The target is a ryanodine receptor Ryr domain-containing protein from Alphaproteobacteria, with the sequence: MNSDSFQESLNSIARTVHEAVRAWSTAHGQSDIPNWDDAPEWMRASTYESVVRVIENAGMSGRELHQFWVEEKMRDGWQYGPTKSSEARAHPLMIPFDELPVTERLKDDLVVAIVRALTRQEGDILEPVFRPETIND

The starting design is a 77-residue minibinder, with the sequence: NDEKKKKKEKLDKLKKRIEEEAEKVGGPFAKKFAEELIKRLDKNDKNVVKVLAALLQFLKPMKKEADDDDDDDDDKQ

Co-folded model of the target and the binder:
């Protein structure tokens, strides 16, 4: 029914976002991200999280998406470190958005742009948590 | 038929515009990214036009960041 249609739409959006991020990484010289079908579950879950955040927060920017990500990491006990280390719970991108490399700032903007393009709908399309009255058009 | 021809023409125009905007942004990254994204999109996907249109809109802020508002990342060139 509607929940099945919602999940299929969410899945389609997440796949598209993942492939765009993969293209971005390839352009940056990193080509070891697997395609969506081969990606491990934790990688797909990360993409779903980003997509849901953008859907749930109308008008969200790449800056705000980055801020939510930092807040999630802090809740999980992570902090800034110059080298990514799961053992130390340190991540080099836990810095203010304006201090990110341009490529990382634009990656967040790209994710937002794609999600909005695929969720800006008329008719029976994926809807945010809010009712249609708060998201006209 | 005519509908397929119209979609192909729209896709071709979008690809050309994307290549032009990536060239204006400058540097090899924007151009490479545009090429890789276009290559990975399923041209038969009904959403492909939406995604290409979003890429075109995305490149506008990318150009702005490369021109003026992002000069604090570089030396004075």
């Amino acid at each position: 029914m509607n929940s099945d249609s919602f999940q299929e739409s969410l899945n389609s959006i997440a796949r598209t976002v993942h492939e765009a991020v993969r293209a971005w990484s390839t352009a940056h010289g990193q080509s070891d991200i697997p395609n969506w079908d081969d990606a491990p579950e934790w990688m797909r879950a990360s993409t779903y999280e980003s997509v849901v955040r953008v859907i749930e927060n109308a008008g969200m920017s790449g800056r705000e998406l980055h801020q939510f990500w930092v807040e999630e990491k802090m809740r999980d006990g992570w902090q800034y470190g110059p080298t990514k280390s799961s053992e130390a719970r340190a991540h080099p991108l836990m810095i203010p958005f304006d201090e990110l490399p341009v490529t990382e700032r634009l990656k967040d903007d790209l994710v937002v742009a794609i999600v909005r393009a695929l969720t800006r709908q008329e008719g029976d399309i994926l809807e945010p948590v809010f009712r249609p009255e708060t998201i006209n058009d | 038929n005519d509908e397929k021809k119209k979609k192909k023409e729209k896709l071709d125009k979008l690809k050309k515009r994307i290549e032009e905007e990536a060239e204006k942004v400058g540097g090899p990254f924007a151009k490479k990214f545009a090429e890789e994204l276009i290559k990975r999109l399923d041209k038969n996907d009904k959403n492909v036009v939406k995604v290409l249109a979003a890429l075109l809109q995305f490149l506008k802020p990318m150009k702005k960041e490369a021109d003026d508002d992002d000069d604090d990342d570089d030396d004075k060139q």

The site is largely helical. Binder helix 2 lays F29, K32, F33, E36, L37 and R40 along the target stretch from A20 to H28, where small alanines flank a bulky W24. Binder helix 3 meets target L118 through N47, K50 and V51, and target W24, L106, D109 and L110 through F58.

All structures and changes in binding described here are computed, and none has been measured. Each mutant carries one swap in the binder and is compared with the parent sequence, meaning the best design up to that point.

## Mutant 1: F33Q

The swap is F33Q, and the predicted effect is a far looser hold on the target. In the parent sequence, this helix 2 phenylalanine rests against target A23, W24 and L110. With glutamine, the binder cannot be placed reliably on the target. A polar amide is probably a poor substitute for a ring in such nonpolar surroundings, and F33 stays.

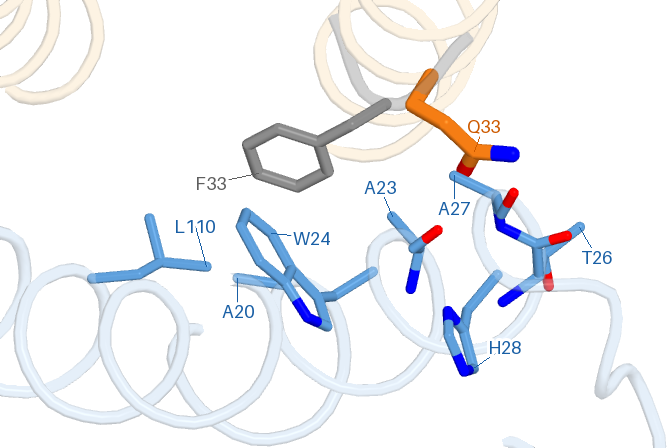
F33Q overlaid on the parent pose near target A23, W24 and L110, with the old side chain gray, the new one orange and target residues blue. Dashes in these pictures mark polar contacts in a single prediction; the text goes by what most predictions agree on, which may be fewer bonds.

## Mutant 2: V49L

The V49L swap enhances predicted affinity for the target. Valine at this helix 3 position has no lasting partner, whereas the longer leucine reaches target L126. The pose shifts: binder R40 gains a salt bridge to target E19, and binder K50 gains contact with target A117 and a hydrogen bond to the backbone of target R120, while binder L37 leaves target A23. The new hydrophobic pairing and the accompanying polar bonds may both contribute. V49L enters the parent sequence.

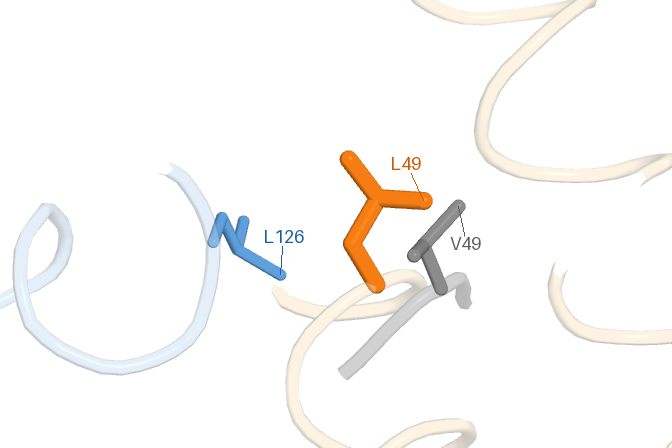
V49L shown with target L126.

## Mutant 3: D71L

Taken alone, D71L is expected to make binding far weaker than that of the parent sequence. The aspartate, late in helix 3, makes no stable contact, and leucine only grazes target R105. The binder moves, however, separating its L49 from target L126 and its K50 from target A117 and R120. These distant losses probably outweigh so marginal a gain, and the swap is dropped.

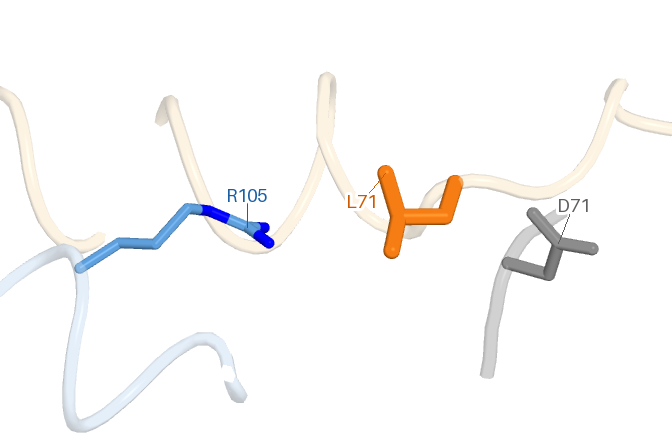
D71L near target R105, with the parent binder overlaid on the new pose.

## Mutant 4: D68S

D68S yields a binder predicted to grip the target about as firmly as the parent sequence. Neither aspartate nor serine engages the target consistently from this part of helix 3, which suggests that the charge here matters little. D68 is retained.

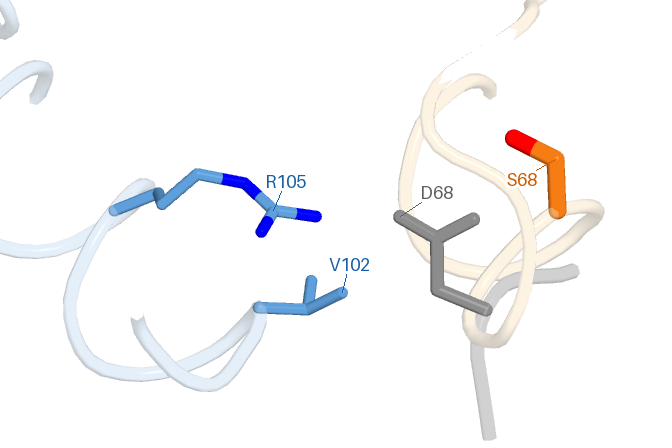
D68S shown with target V102 and R105.

## Mutant 5: R40Q

After R40Q, the modelled binder holds the target more loosely than the parent sequence does. The helix 2 arginine forms a salt bridge with target E19, hydrogen-bonds to T26 and touches A23, although it lies near the positive R22. Glutamine keeps only the A23 contact. Removing the like charge and returning binder L37 to target A23 apparently fail to compensate for the lost polar bonds, so R40 stays.

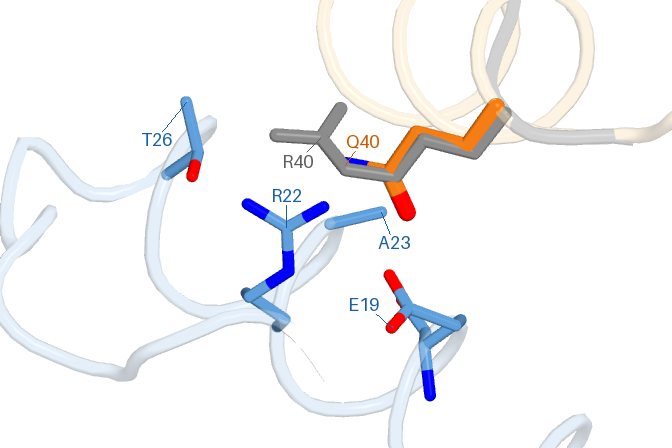
R40Q shown with target E19, R22, A23 and T26.

## Mutant 6: F58M

The swap is F58M, and the computed hold on the target becomes much looser. The helix 3 ring lies against target W24, L106, D109 and L110. Methionine keeps D109 and L110 and adds A113, but gives up W24 and L106. As the pose changes, binder L49 loses target L126, and binder K50 loses target E122 and its bond to the R120 backbone. A narrow, flexible side chain seems unable to seat the helix as the broad ring does. F58 is kept.

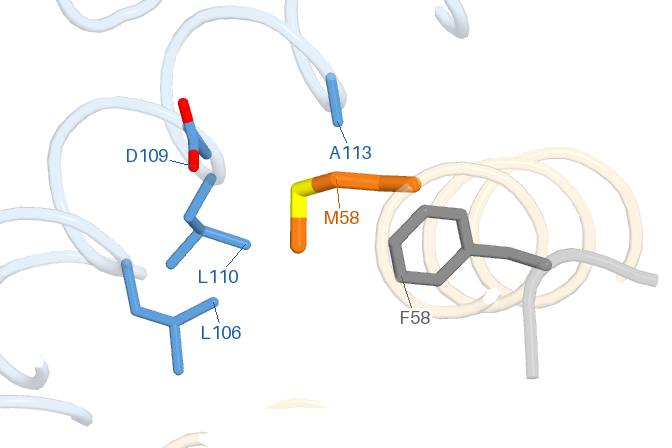
F58M among target L106, D109, L110 and A113, with the parent binder overlaid on the new pose.

## Mutant 7: E36R

The E36R swap sharply reduces predicted affinity. Glutamate on helix 2 touches target A23 and T26. Arginine adds A27, but the binder shifts and its L49 parts from target L126. Charge reversal near target R22 and binder R40 may be unfavorable, although the contacts show no direct repulsion at position 36. The swap is not carried forward.

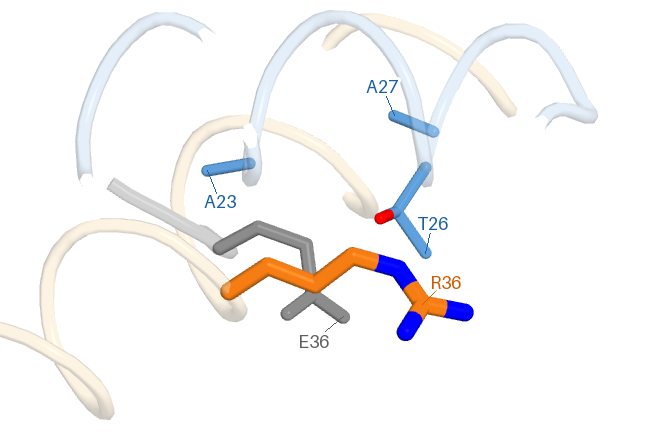
E36R shown with target A23, T26 and A27.

## Mutant 8: K32L

On its own, K32L is expected to leave the binder less tightly bound than the parent sequence. The helix 2 lysine touches target A27, and leucine reaches T26 as well. In the altered pose, binder P28 meets target A27, binder F29 trades target A27 and H28 for A23 and L110, and binder F33 loses target W24. Breaking that aromatic pairing may cost more than the new contacts return. K32 remains.

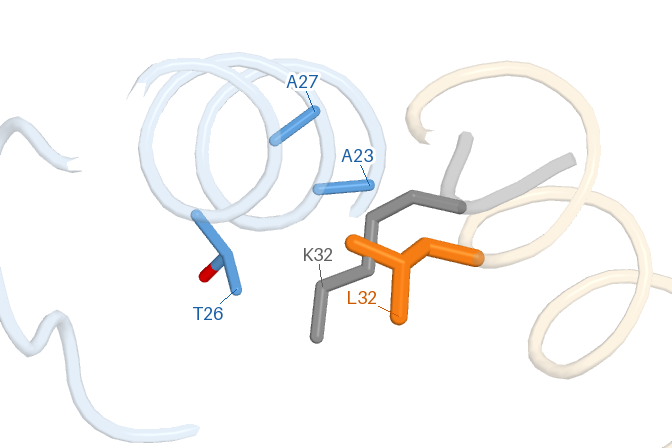
K32L near target A23, T26 and A27, with the parent binder overlaid on the new pose.

## Mutant 9: E36I

E36I yields a binder predicted to grip the target far less firmly than the parent sequence. Glutamate lies against target A23 and T26, but the mutant has no trustworthy bound arrangement from which to read new contacts. Loss of the negative charge, or the introduction of a β-branched side chain into helix 2, could be responsible. The parent sequence stands.

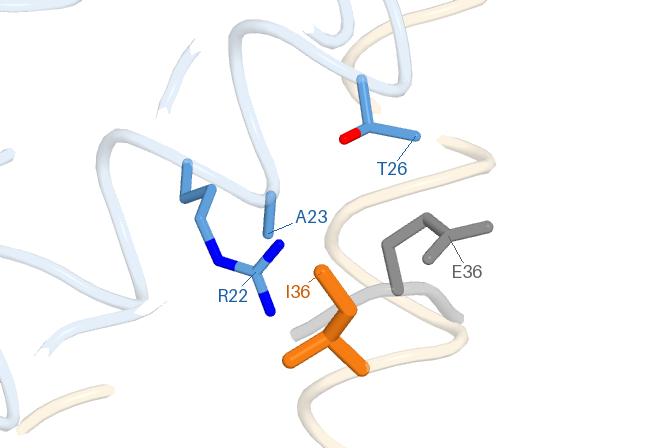
E36I overlaid on the parent pose near target R22, A23 and T26.

## Mutant 10: P61I

After P61I, the binder is predicted to hold the target more tightly than the parent sequence does. Proline has no persistent target contact, and isoleucine only brushes target L106 and D109, so packing explains little. Proline lacks the backbone amide hydrogen used in helical bonding, and replacing it may steady helix 3 around binder F58 and M62. P61I joins V49L in the parent sequence.

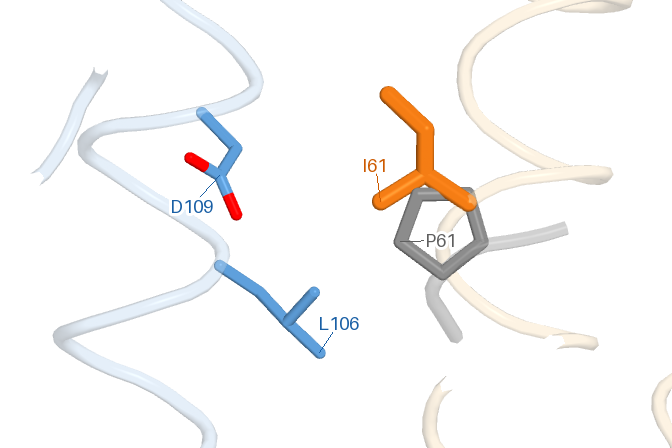
P61I shown with target L106 and D109.

## Mutant 11: E36I on the V49L/P61I background

The swap is again E36I, and the predicted hold is far looser than that of the updated parent sequence. This time the mutant can be placed, with isoleucine keeping target A23 and T26 and adding A27. These contacts do not explain the loss. Since arginine also fares badly, the negative charge of glutamate may matter more here than added packing. E36 is retained.

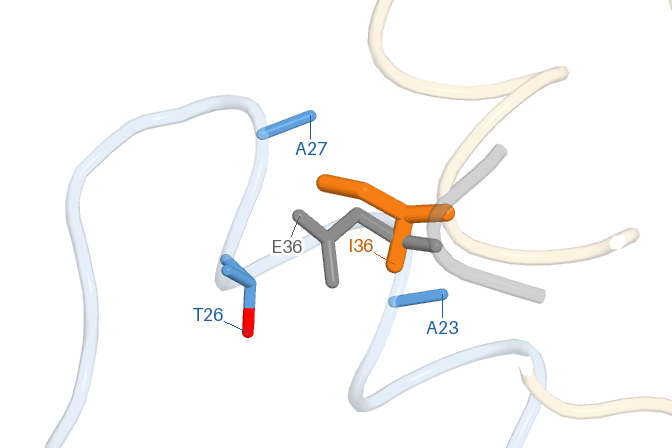
E36I shown with target A23, T26 and A27.

## Mutant 12: L37M

The L37M swap is roughly neutral with respect to predicted affinity. Leucine on helix 2 touches target A20, while methionine spans A20 and A23. Elsewhere, binder L14 meets target V129. Either nonpolar side chain appears adequate for this alanine-lined surface, and the parent sequence keeps L37.

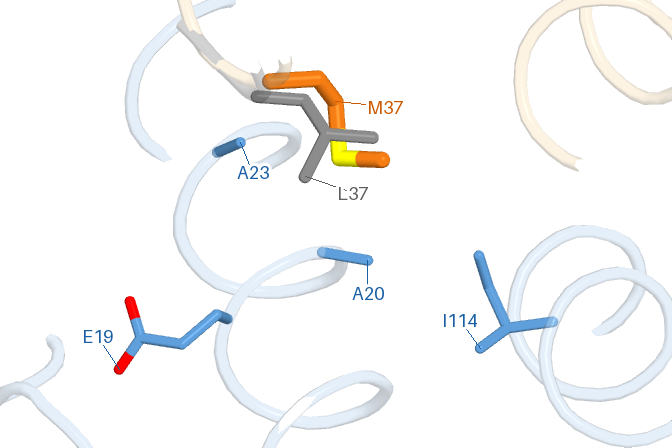
L37M shown with target E19, A20, A23 and I114.

## Mutant 13: K50H

Taken alone, the K50H mutant is expected to bind about as tightly as the parent sequence. The helix 3 lysine runs along target A117, L118 and E122 and hydrogen-bonds to the R120 backbone. Histidine keeps L118 and exchanges the rest for I125 and L126, while binder L14 picks up target V129. New nonpolar contacts plausibly balance those lost. K50 stays.

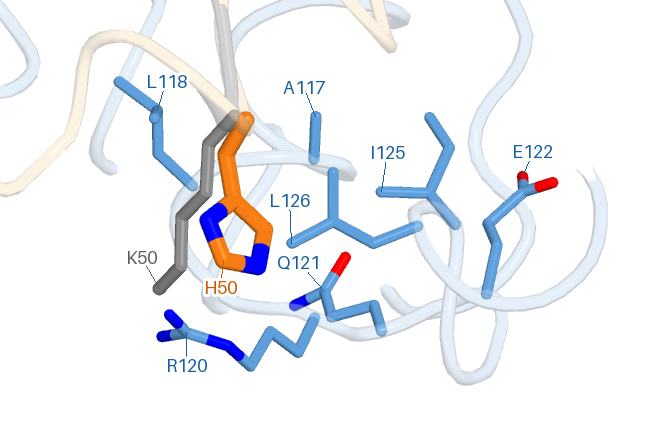
K50H shown with target A117, L118, R120, E122, I125 and L126.

## Mutant 14: A54E

A54E yields a binder whose computed grip is about as firm as that of the parent sequence. Alanine on helix 3 sits against target I114, whereas glutamate lies against A113 and A117. The pose adjusts, bringing binder F29 onto target W24 and binder R40 onto target R22. The interface seems to accommodate the larger, charged residue without net benefit, and A54 is kept.

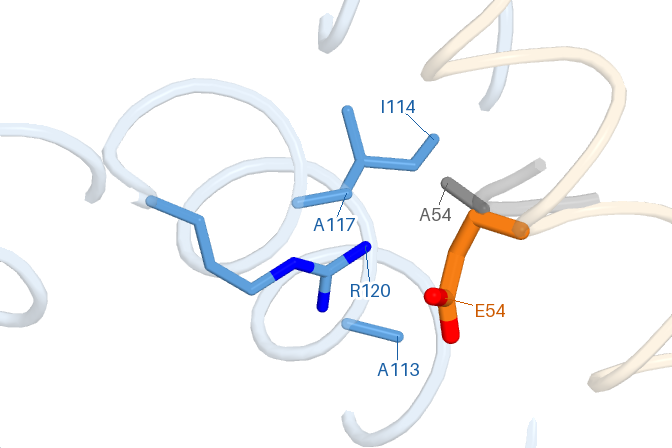
A54E shown with target A113, I114, A117 and R120.

## Mutant 15: F33K

After F33K, the binder is predicted to hold the target far more loosely than the parent sequence does. The ring that meets target A23, W24 and L110 is gone, and no dependable pose emerges. As with glutamine, the likely cause is lost aromatic packing, here compounded by the cost of burying a charge. The swap is discarded.

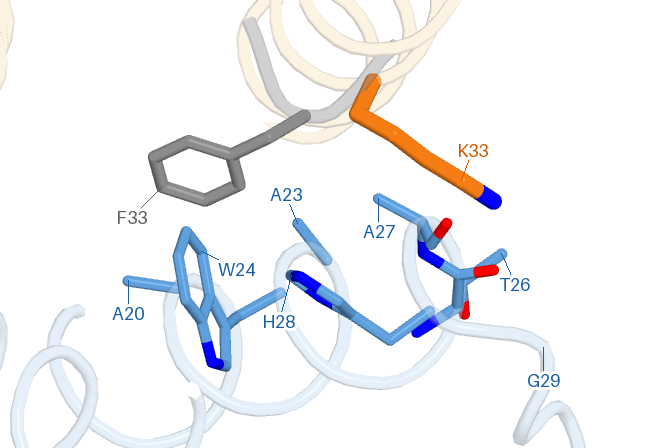
F33K overlaid on the parent pose near target A20, A23, W24 and A27.

## Mutant 16: F33Y

The swap is F33Y, and the modelled hold on the target is looser. Tyrosine preserves the contacts with target A23, W24 and L110 and adds a hydrogen bond to the A20 backbone. Binder L14 gains target V129, but binder E36 loses target A23 and T26, and binder V51 loses target T16. The retained ring probably explains why the penalty is smaller than for glutamine or lysine, while making room for the hydroxyl may disturb other contacts. F33 remains.

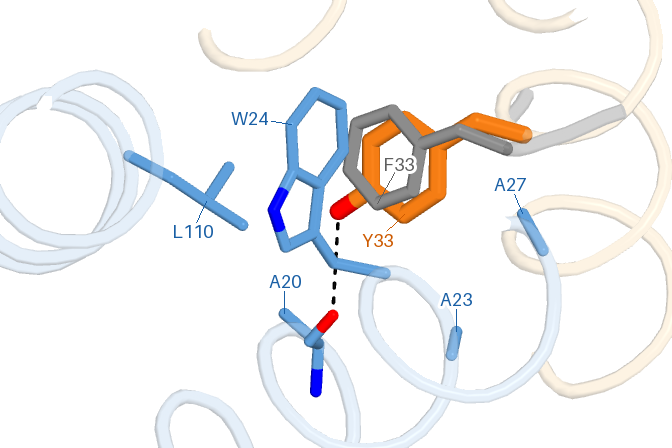
F33Y shown with target A20, A23, W24, A27 and L110.

## Mutant 17: D69E

The D69E swap leaves predicted affinity essentially unchanged. Aspartate at this helix 3 position has no regular partner, and the longer glutamate merely skims target V102 and R105. Binder L14 again meets target V129. With the charge conserved, these peripheral contacts seem to count for little, and D69 is retained.

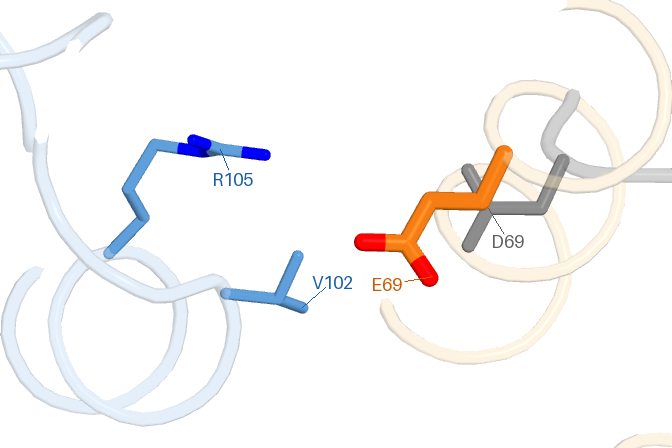
D69E shown with target V102 and R105.

## The resulting design and the preferences of the target

The best design is V49L/P61I, which has a confidently modelled interface and is predicted to bind far better than the starting design. Its sequence is: NDEKKKKKEKLDKLKKRIEEEAEKVGGPFAKKFAEELIKRLDKNDKNVLKVLAALLQFLKIMKKEADDDDDDDDDKQ

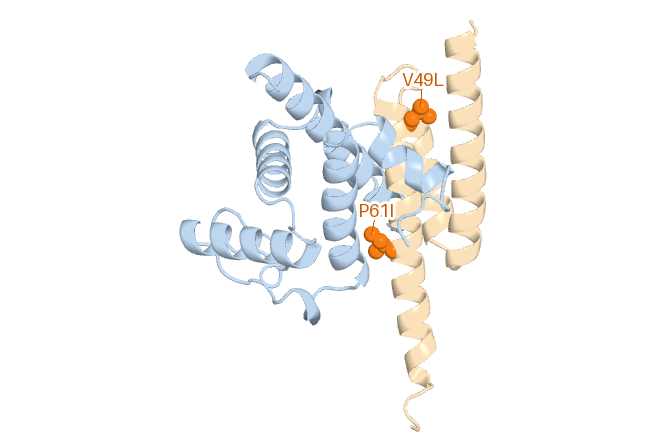
The whole final complex, with the target pale blue, the binder pale orange and the swapped side chains L49 and I61 as orange spheres.

The predictions favor phenylalanine at binder positions 33 and 58, where the rings meet target W24 and L110 from separate helices. Glutamine or lysine at 33 and methionine at 58 are heavily penalized, and even tyrosine at 33 falls short. Along helix 2, they favor lysine at 32, glutamate at 36 and arginine at 40. Binder R40 hydrogen-bonds to target T26, although its salt bridge to target E19 is absent from the final model.

On helix 3, the predictions favor leucine at 49, long enough to reach target L126, and isoleucine over proline at 61, probably for the sake of the helix. Binder positions 37, 50, 54, 68 and 69 each tolerate the one alternative tried. The predictions argue against leucine at 32 or 71 and against arginine or isoleucine at 36, even though each adds a local contact. A new contact is therefore best judged by whether the aromatic core, the charged residues of helix 2 and the reach to target L126 are preserved alongside it.